The target is the Cupin 2 conserved barrel domain protein from Archaea.

Target sequence: MEVVRFNEMEEFNTPEGIMKPLFVSEKIAVIYLKIPAGLKVEPHSHPRDGAMIVTKGRVKLNDVELKAYDFAYISANFEVGMECEEKAEAILISVNPGYKSLDELKSILRRFEK

Starting minibinder: SAKERFLELLKDPKNLKDYRIIVGNRRGELGYAEVTEEEIEALTDEEYEDDLAVLRFVVENGWFV

A model of the two together, with the target as the first chain:
Amino acid sequence: MEVVRFNEMEEFNTPEGIMKPLFVSEKIAVIYLKIPAGLKVEPHSHPRDGAMIVTKGRVKLNDVELKAYDFAYISANFEVGMECEEKAEAILISVNPGYKSLDELKSILRRFEK
Amino acid sequence: SAKERFLELLKDPKNLKDYRIIVGNRRGELGYAEVTEEEIEALTDEEYEDDLAVLRFVVENGWFV
């Protein structure tokens, strides 16, 4: 059993919001996301399955609004965009991520900032 | 070389667009930054390695959302 303390985890500024990577294994990655008001992400696809659960506020995926605790599973290669009018928070899950460790993910996230 | 691989990725307009988003975020901008050929050619070897790594990550894995 592995336990992560949310308030101890590092945050990174990225084009998709402020990200706090929580957990990485070969099977899943879990990232907390703070989404600024007015953020728009154009439709794009991922080579791996993903999921989102909104934890605060509202997020629109394509034309579907998700409110707090609504859940979306997004299949590989499905084209999805995001719109967020007010500040929101969500948990992102990546299935079988393309990176192998929390340290590897942090290294990538730092490169978005620098 | 990292430079050769990076420049090869940028030949694809989709990858160039993603790179401009990455640069825009570093500059504190929403949307795309204007990135000139002169700016790309002026990158150091270390910068080519870093930018190749992050752009290749986006190409292979997609954005996070």
């Amino acid at each position: 059993m592995e336990v992560v303390r949310f308030n101890e985890m590092e945050e990174f500024n990225t084009p998709e919001g402020i990200m706090k990577p929580l957990f990485v294994s070969e099977k899943i990655a879990v990232i907390y996301l703070k989404i600024p008001a007015g953020l728009k992400v154009e439709p794009h696809s991922h080579p791996r399955d993903g999921a989102m659960i909104v934890t605060k506020g509202r997020v629109k995926l394509n034309d579907v609004e998700l409110k707090a605790y609504d859940f979306a599973y997004i299949s590989a290669n499905f084209e999805v965009g995001m719109e967020c009018e007010e500040k929101a928070e969500a948990i992102l899950i990546s299935v079988n991520p393309g990176y192998k460790s929390l340290d590897e993910l942090k290294s990538i996230l730092r490169r978005f900032e620098k | 070389s990292a430079k050769e691989r990076f420049l090869e990725l940028l030949k694809d307009p989709k990858n160039l667009k993603d790179y401009r988003i990455i640069v825009g975020n570093r500059r504190g901008e929403l949307g795309y930054a204007e990135v000139t050929e002169e700016e790309i050619e002026a990158l150091t070897d270390e910068e080519y390695e870093d930018d190749l790594a992050v752009l290749r990550f986006v190409v292979e894995n997609g954005w996070f959302v």

All structures and effects on binding described here were computed, and none has been tested experimentally.

## Mutant 1: V58E and V65A

In the starting binder, which served as the working design, V58 rested against target F112. The C-terminal V65 touched target E16 and M82, and its backbone hydrogen-bonded to E16, H44 and H46.

With V58E and V65A, predicted affinity worsened, and the mutant was dropped. It could not be placed reliably on the target. A charge beside an aromatic ring and a shortened terminal side chain could each have cost hydrophobic contact.

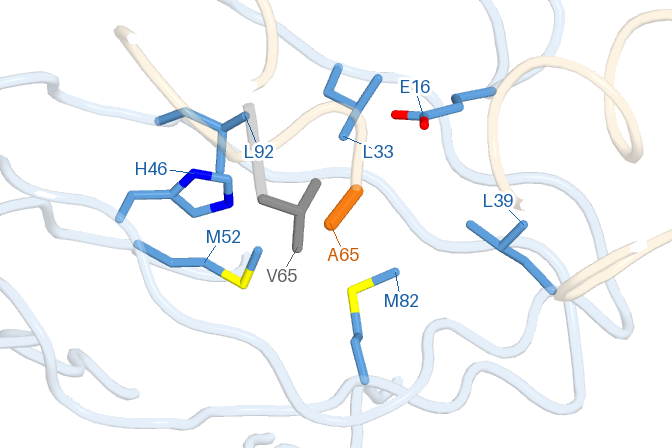
V65A near target E16, M82 and L92, with the old side chain gray, the new one orange and target residues blue. Here and below, any dashes link polar atoms that lie close in one sampled model; some don't hold up in repeat predictions, and the text doesn't count them.

## Mutant 2: K17E, N25S and F57V

Binder K17 formed a salt bridge with target E42, while N25 hydrogen-bonded to the backbone of target N13 and F112. Binder F57 lay against target Y99 and I108.

The predicted outcome was a loss of affinity, and the mutant was discarded. Its binding mode was uncertain. Glutamate might repel E42, serine might fall short of the backbone groups, and valine offers less surface than phenylalanine.

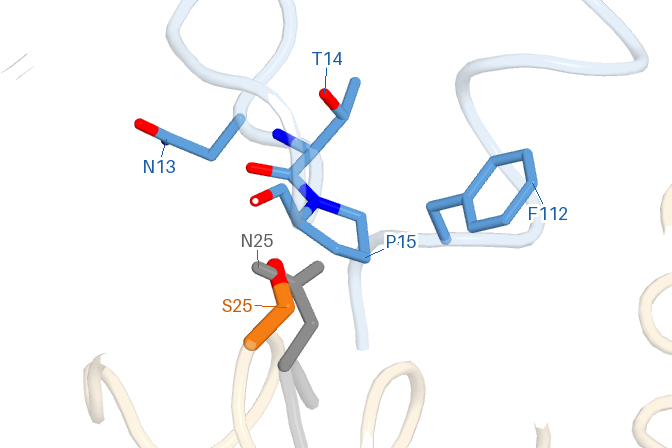
N25S beside target N13, T14, P15 and F112.

## Mutant 3: I21L, E60Q and G62M

Binder I21 contacted target P15. Binder E60 only grazed target P47, and G62 brushed S45, H46 and P47.

This mutant was predicted to perform like the working design, which was kept. The binder shifted, with L21 adding target V41 and M62 reaching target E16, M19 and F112, while Q60 stayed peripheral. However, binder W63 lost target P15, and F64 lost both I31 and its hydrogen bond to E16. Gains and losses may have cancelled.

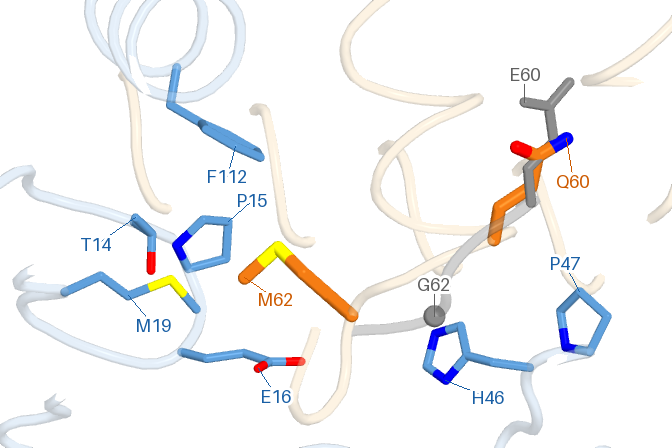
G62M and E60Q near target E16, M19, P47 and F112, with the old binder laid onto the new pose.

## Mutant 4: F57L and F64W

Binder F57 covered target Y99 and I108. F64, in the binder's terminal loop, sat among target M19, I31, L105, L109 and F112.

In the model, F57L and F64W left the binder far worse at binding, so neither was kept. No dependable complex emerged. Tryptophan may have been too bulky for the hydrophobic pocket, and leucine may have replaced the flat ring at 57 poorly.

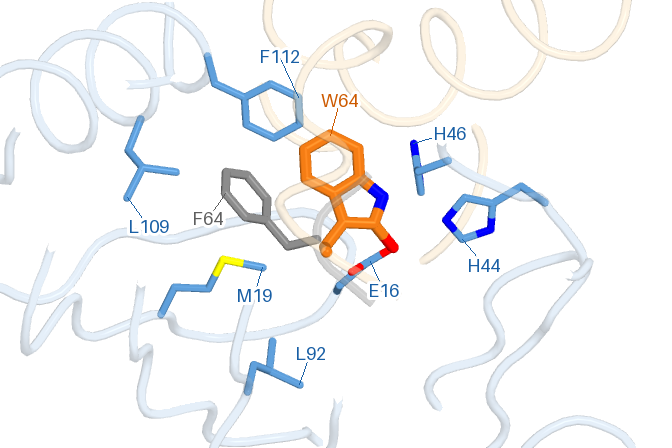
F64W among target M19, L92, L109 and F112.

## Mutant 5: R26K, F57Q and V65S

Binder R26 hydrogen-bonded to the backbone of target R111 and K114. Binder F57 met target Y99 and I108, and V65 met E16 and M82.

Predicted affinity fell sharply, and the working design stood. The mutant's position was unresolved. Glutamine and serine put polar groups where greasy ones had been, and lysine lacks arginine's broad hydrogen-bonding head, so any of these mutations could have contributed.

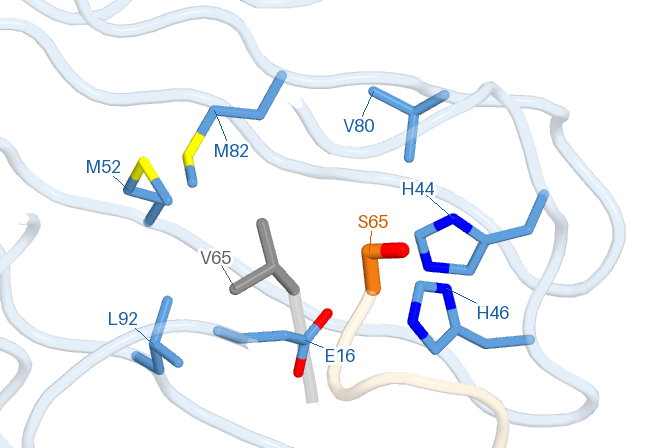
V65S near target E16, H46 and M82, with the mutant laid onto the earlier design's pose.

## Mutant 6: I21F, F57W and W63T

Binder I21 touched target P15, and F57 touched Y99 and I108. Binder W63 spread across target P15, E16, H44 and F112.

The calculation pointed to a loss of affinity, and the mutant was set aside. It had no trustworthy docking position. Threonine cannot span what tryptophan did, and the larger side chains at 21 and 57 may have crowded the interface.

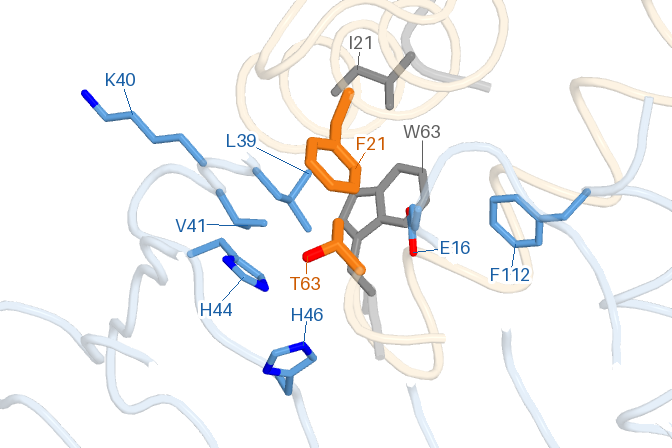
W63T and I21F near target E16, V41, H44 and F112.

## Mutant 7: I21A and V65L

Binder I21 leaned on target P15, while the side chain of V65 contacted target E16 and M82.

The binder bearing I21A and V65L outperformed the working design in the prediction and replaced it. A21 only skimmed P15, but L65 added target L33, V41 and L92. Its backbone kept the hydrogen bond to E16 and lost those to H44 and H46, and some neighboring contacts also disappeared. Better filling of a hydrophobic pocket plausibly outweighed these losses, although the mutations were not tested separately.

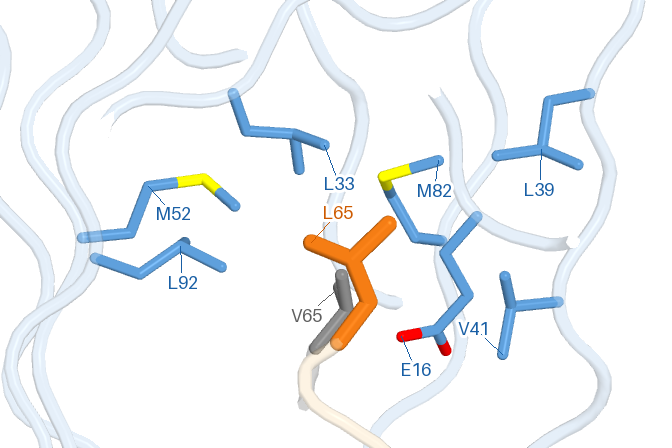
V65L among target L33, V41, M82 and L92.

## Mutant 8: F57L and L65G

Binder F57 still lay against target Y99 and I108, and L65 occupied the pocket lined by target L33, V41, M82 and L92.

F57L and L65G appeared to make the modeled binder far worse at binding, and both were rejected. No clear binding mode was found. Glycine would empty the pocket and loosen the terminus, perhaps compounding the loss of the ring at 57.

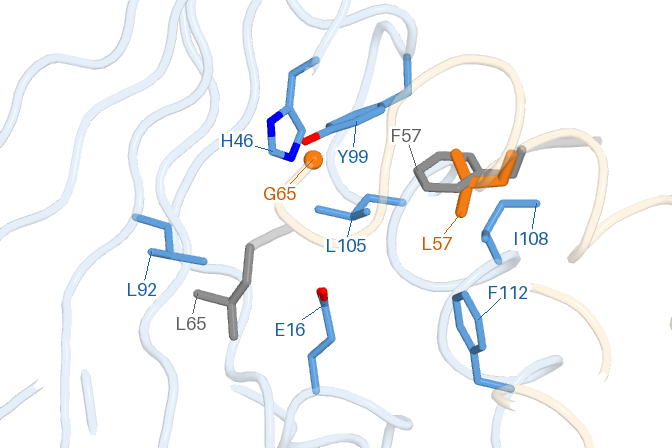
L65G and F57L near target E16, L92, Y99 and I108, with the mutant laid onto the earlier design's pose.

## Mutant 9: K17R, A53E and W63F

Binder K17 paired with target E42, and A53 touched target R111. Binder W63 covered target P15, E16 and F112, with its backbone bonded to H46.

Computed affinity worsened, leaving the working design in place. E53 formed a salt bridge with R111, but R17 lost the one with E42 and bonded to the backbone of target P43. F63 kept tryptophan's neighbors, though its backbone bond moved to E16. Binder F64 lost target I31 and L65 lost V41, suggesting a less well seated terminal loop.

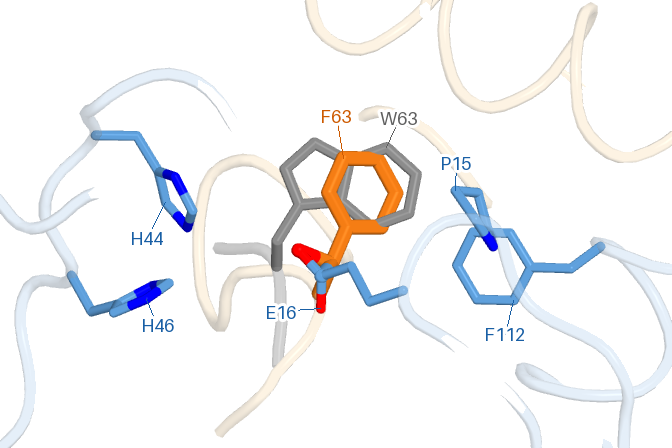
W63F beside target P15, E16, H46 and F112.

## Mutant 10: R56E and E60R

In the binder's last helix, R56 had no consistent target contact, and E60 only brushed target P47.

The prediction was essentially no change in affinity, and the mutations were not retained. Neither new side chain engaged the target steadily, which probably explains the tolerance, although binder D50 gained contact with target R111.

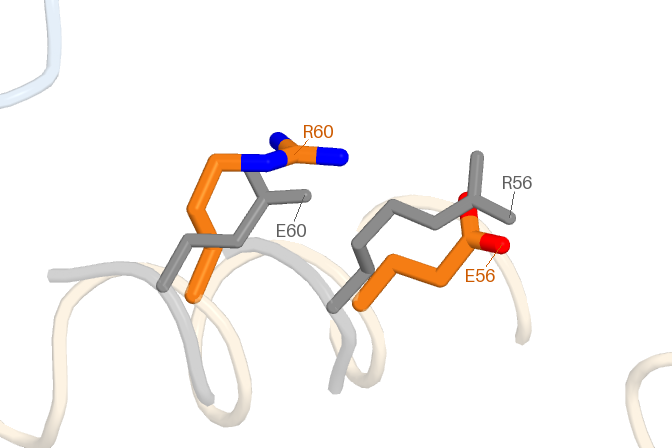
E60R and R56E, with no target residue close enough to be drawn.

## Mutant 11: R26V, V58L and F64S

Binder R26 now bonded to the backbone of target R111 and F112, and V58 touched F112. Binder F64 nestled among target M19, I31, L105 and L109.

This mutant was predicted to fall far below the working design and was dropped. Its placement was unreliable. Serine would leave the hydrophobic pocket largely vacant, and valine cannot make arginine's side-chain hydrogen bonds. Any effect of the milder V58L was obscured.

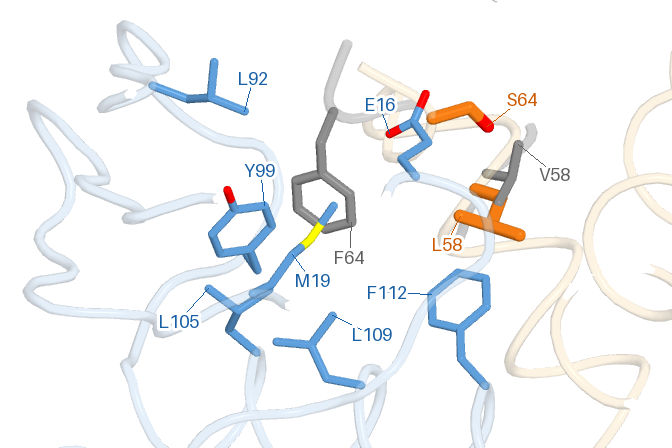
F64S and V58L near target M19, L105, L109 and F112, with the mutant laid onto the earlier design's pose.

## Mutant 12: Y32F, A53K and L65F

Binder Y32 no longer had a steady target partner. A53 adjoined target R111, and L65 sat in the pocket around target M82 and L92.

In this model, the mutations left the binder worse at binding, and none was kept. F32 remained unengaged, and K53 put a positive charge beside R111. F65 reached target M52, L61 and V80 and regained backbone bonds to H44 and H46, but gave up L33. Charge repulsion may have outweighed these gains, or the ring may have fitted less comfortably than leucine.

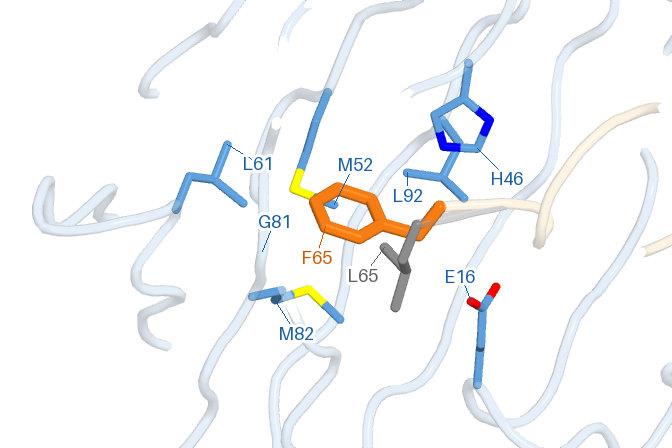
L65F among target M52, L61, M82 and L92.

## Mutant 13: N25S and W63H

Binder N25 bonded to the backbone of target N13 and touched T14 and P15. Binder W63 lay across target P15, E16 and F112.

Predicted affinity declined, and the working design was unchanged. The modeled complex was too uncertain to show contacts. Both replacements were smaller, so they may have weakened the hold on the target loop around P15.

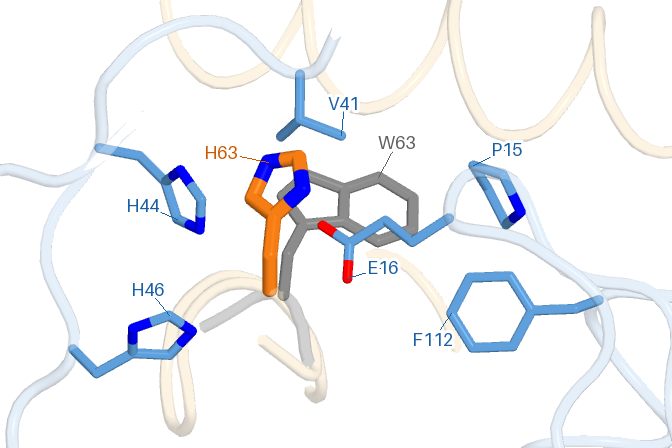
W63H near target P15, E16 and F112.

## Mutant 14: E46Y and L65E

Binder E46 made no lasting contact with the target, whereas L65 touched target L33, V41, M82 and L92.

The predicted outcome was a large loss of affinity, and the mutant was discarded. No credible pose was obtained. L65E was the likelier cause, because burying a carboxylate among hydrophobic residues is costly, but E46Y could not be excluded.

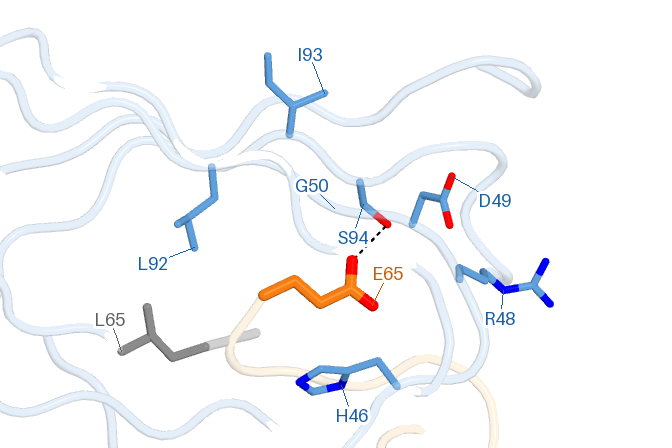
L65E near target H46, R48, D49 and L92.

## Mutant 15: L30G and V54I

L30, in a binder loop, contacted target G38 and L39. V54, in the binder's last helix, contacted target F112.

The binder bearing L30G and V54I underperformed in the prediction and was not adopted. G30 lost its partners. I54 added target R111, but binder V58 and R26 lost their interactions with F112. The larger side chain may have displaced its neighbors, or losing the leucine may have mattered more.

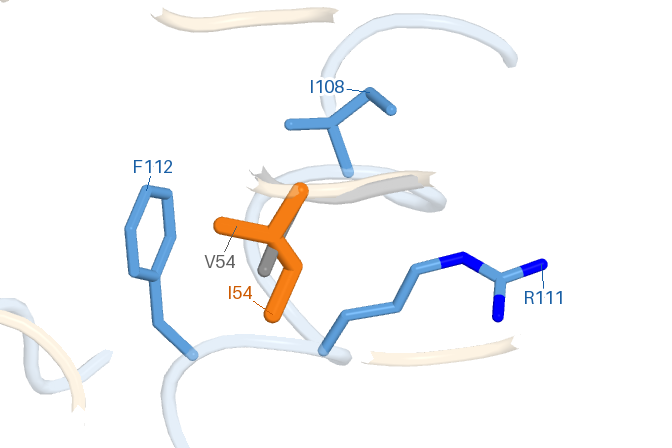
V54I beside target I108, R111 and F112.

## Mutant 16: A21E, A53S and F64M

Binder A21 lightly touched target P15, A53 met target R111, and F64 filled the space among target M19, I31, L105 and L109.

The modeled binder appeared far worse at binding, so the working design stayed. Its orientation was left in doubt. Flexible methionine may not have reproduced the ring's fit, and the added polarity at 21 and 53 could also have hurt.

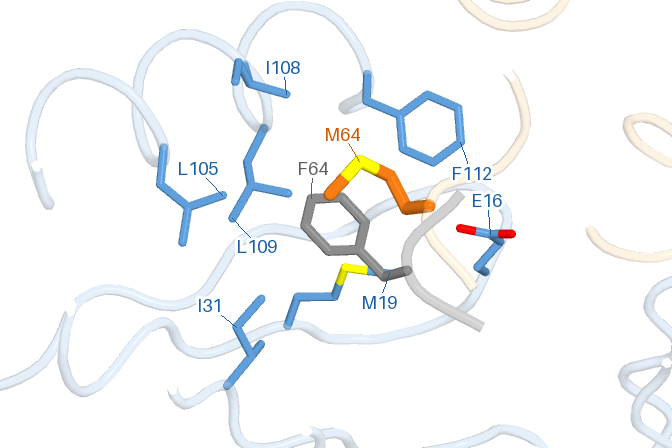
F64M among target M19, I31, L105 and L109.

## Mutant 17: Y32P, V58M and E60R

Binder Y32 lacked a stable contact, V58 rested on target F112, and E60 grazed target P47.

Predicted affinity improved greatly, and this mutant became the working design. P32 stayed unengaged, and M58 kept contact with F112. R60 lay against target G98 and hydrogen-bonded to its backbone, while its own backbone bonded to target R48. Binder D50 and V54 gained contact with target R111 as A53 lost it.

E60R had made no such contacts alongside R56E, so its effect probably depended on context. Methionine may have adjusted the helix's seating, or proline may have stiffened its loop, but no single mutation could be credited.

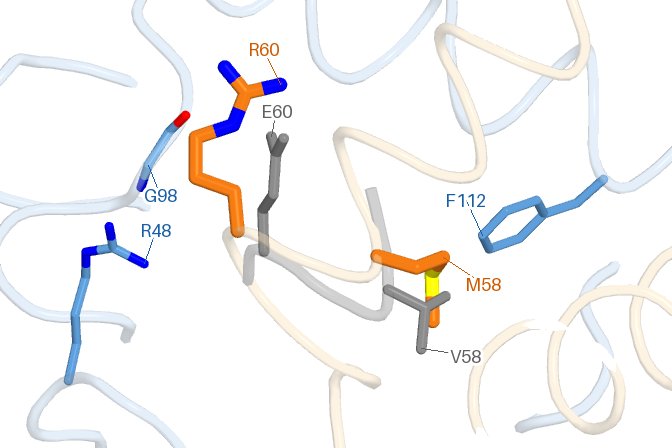
E60R and V58M with target R48, G98 and F112.

## The resulting design

Mutant 17 was the best design overall, carrying I21A, Y32P, V58M, E60R and V65L. Its interface was modeled with confidence, and it was predicted to bind far better than the starting binder.

Final sequence: SAKERFLELLKDPKNLKDYRAIVGNRRGELGPAEVTEEEIEALTDEEYEDDLAVLRFMVRNGWFL

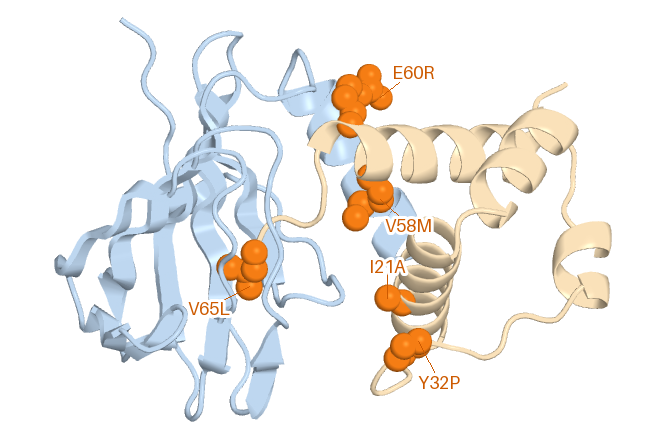
The final complex, with the target pale blue, the binder pale orange and side chains that differ from the start as orange spheres.

## What this target wants from a binder

The predictions favored a hydrophobic terminal loop on the binder: tryptophan at 63 across target P15, E16 and F112, phenylalanine at 64 among M19, I31, L105 and L109, and leucine at 65 against L33, M82 and L92. Every mutant that replaced W63 or F64 fared worse, as did those with a tiny, polar, charged or aromatic residue at 65.

Along the binder's last helix, they favored keeping F57 against target Y99 and I108, with V54 and M58 against F112. Polar residues surrounded this core. Binder N25 and R26 bonded to the target backbone, D50 paired with target R111, and R60 and N61 engaged target R48 and G98.

Because mutations were always combined, these preferences remain inferences. The predictions argued against resizing the aromatic anchors, shortening N25 or R26, and placing charge in hydrophobic sites or a positive charge beside target R111. They also gave little reward to new contacts that came at the expense of the terminal loop's fit.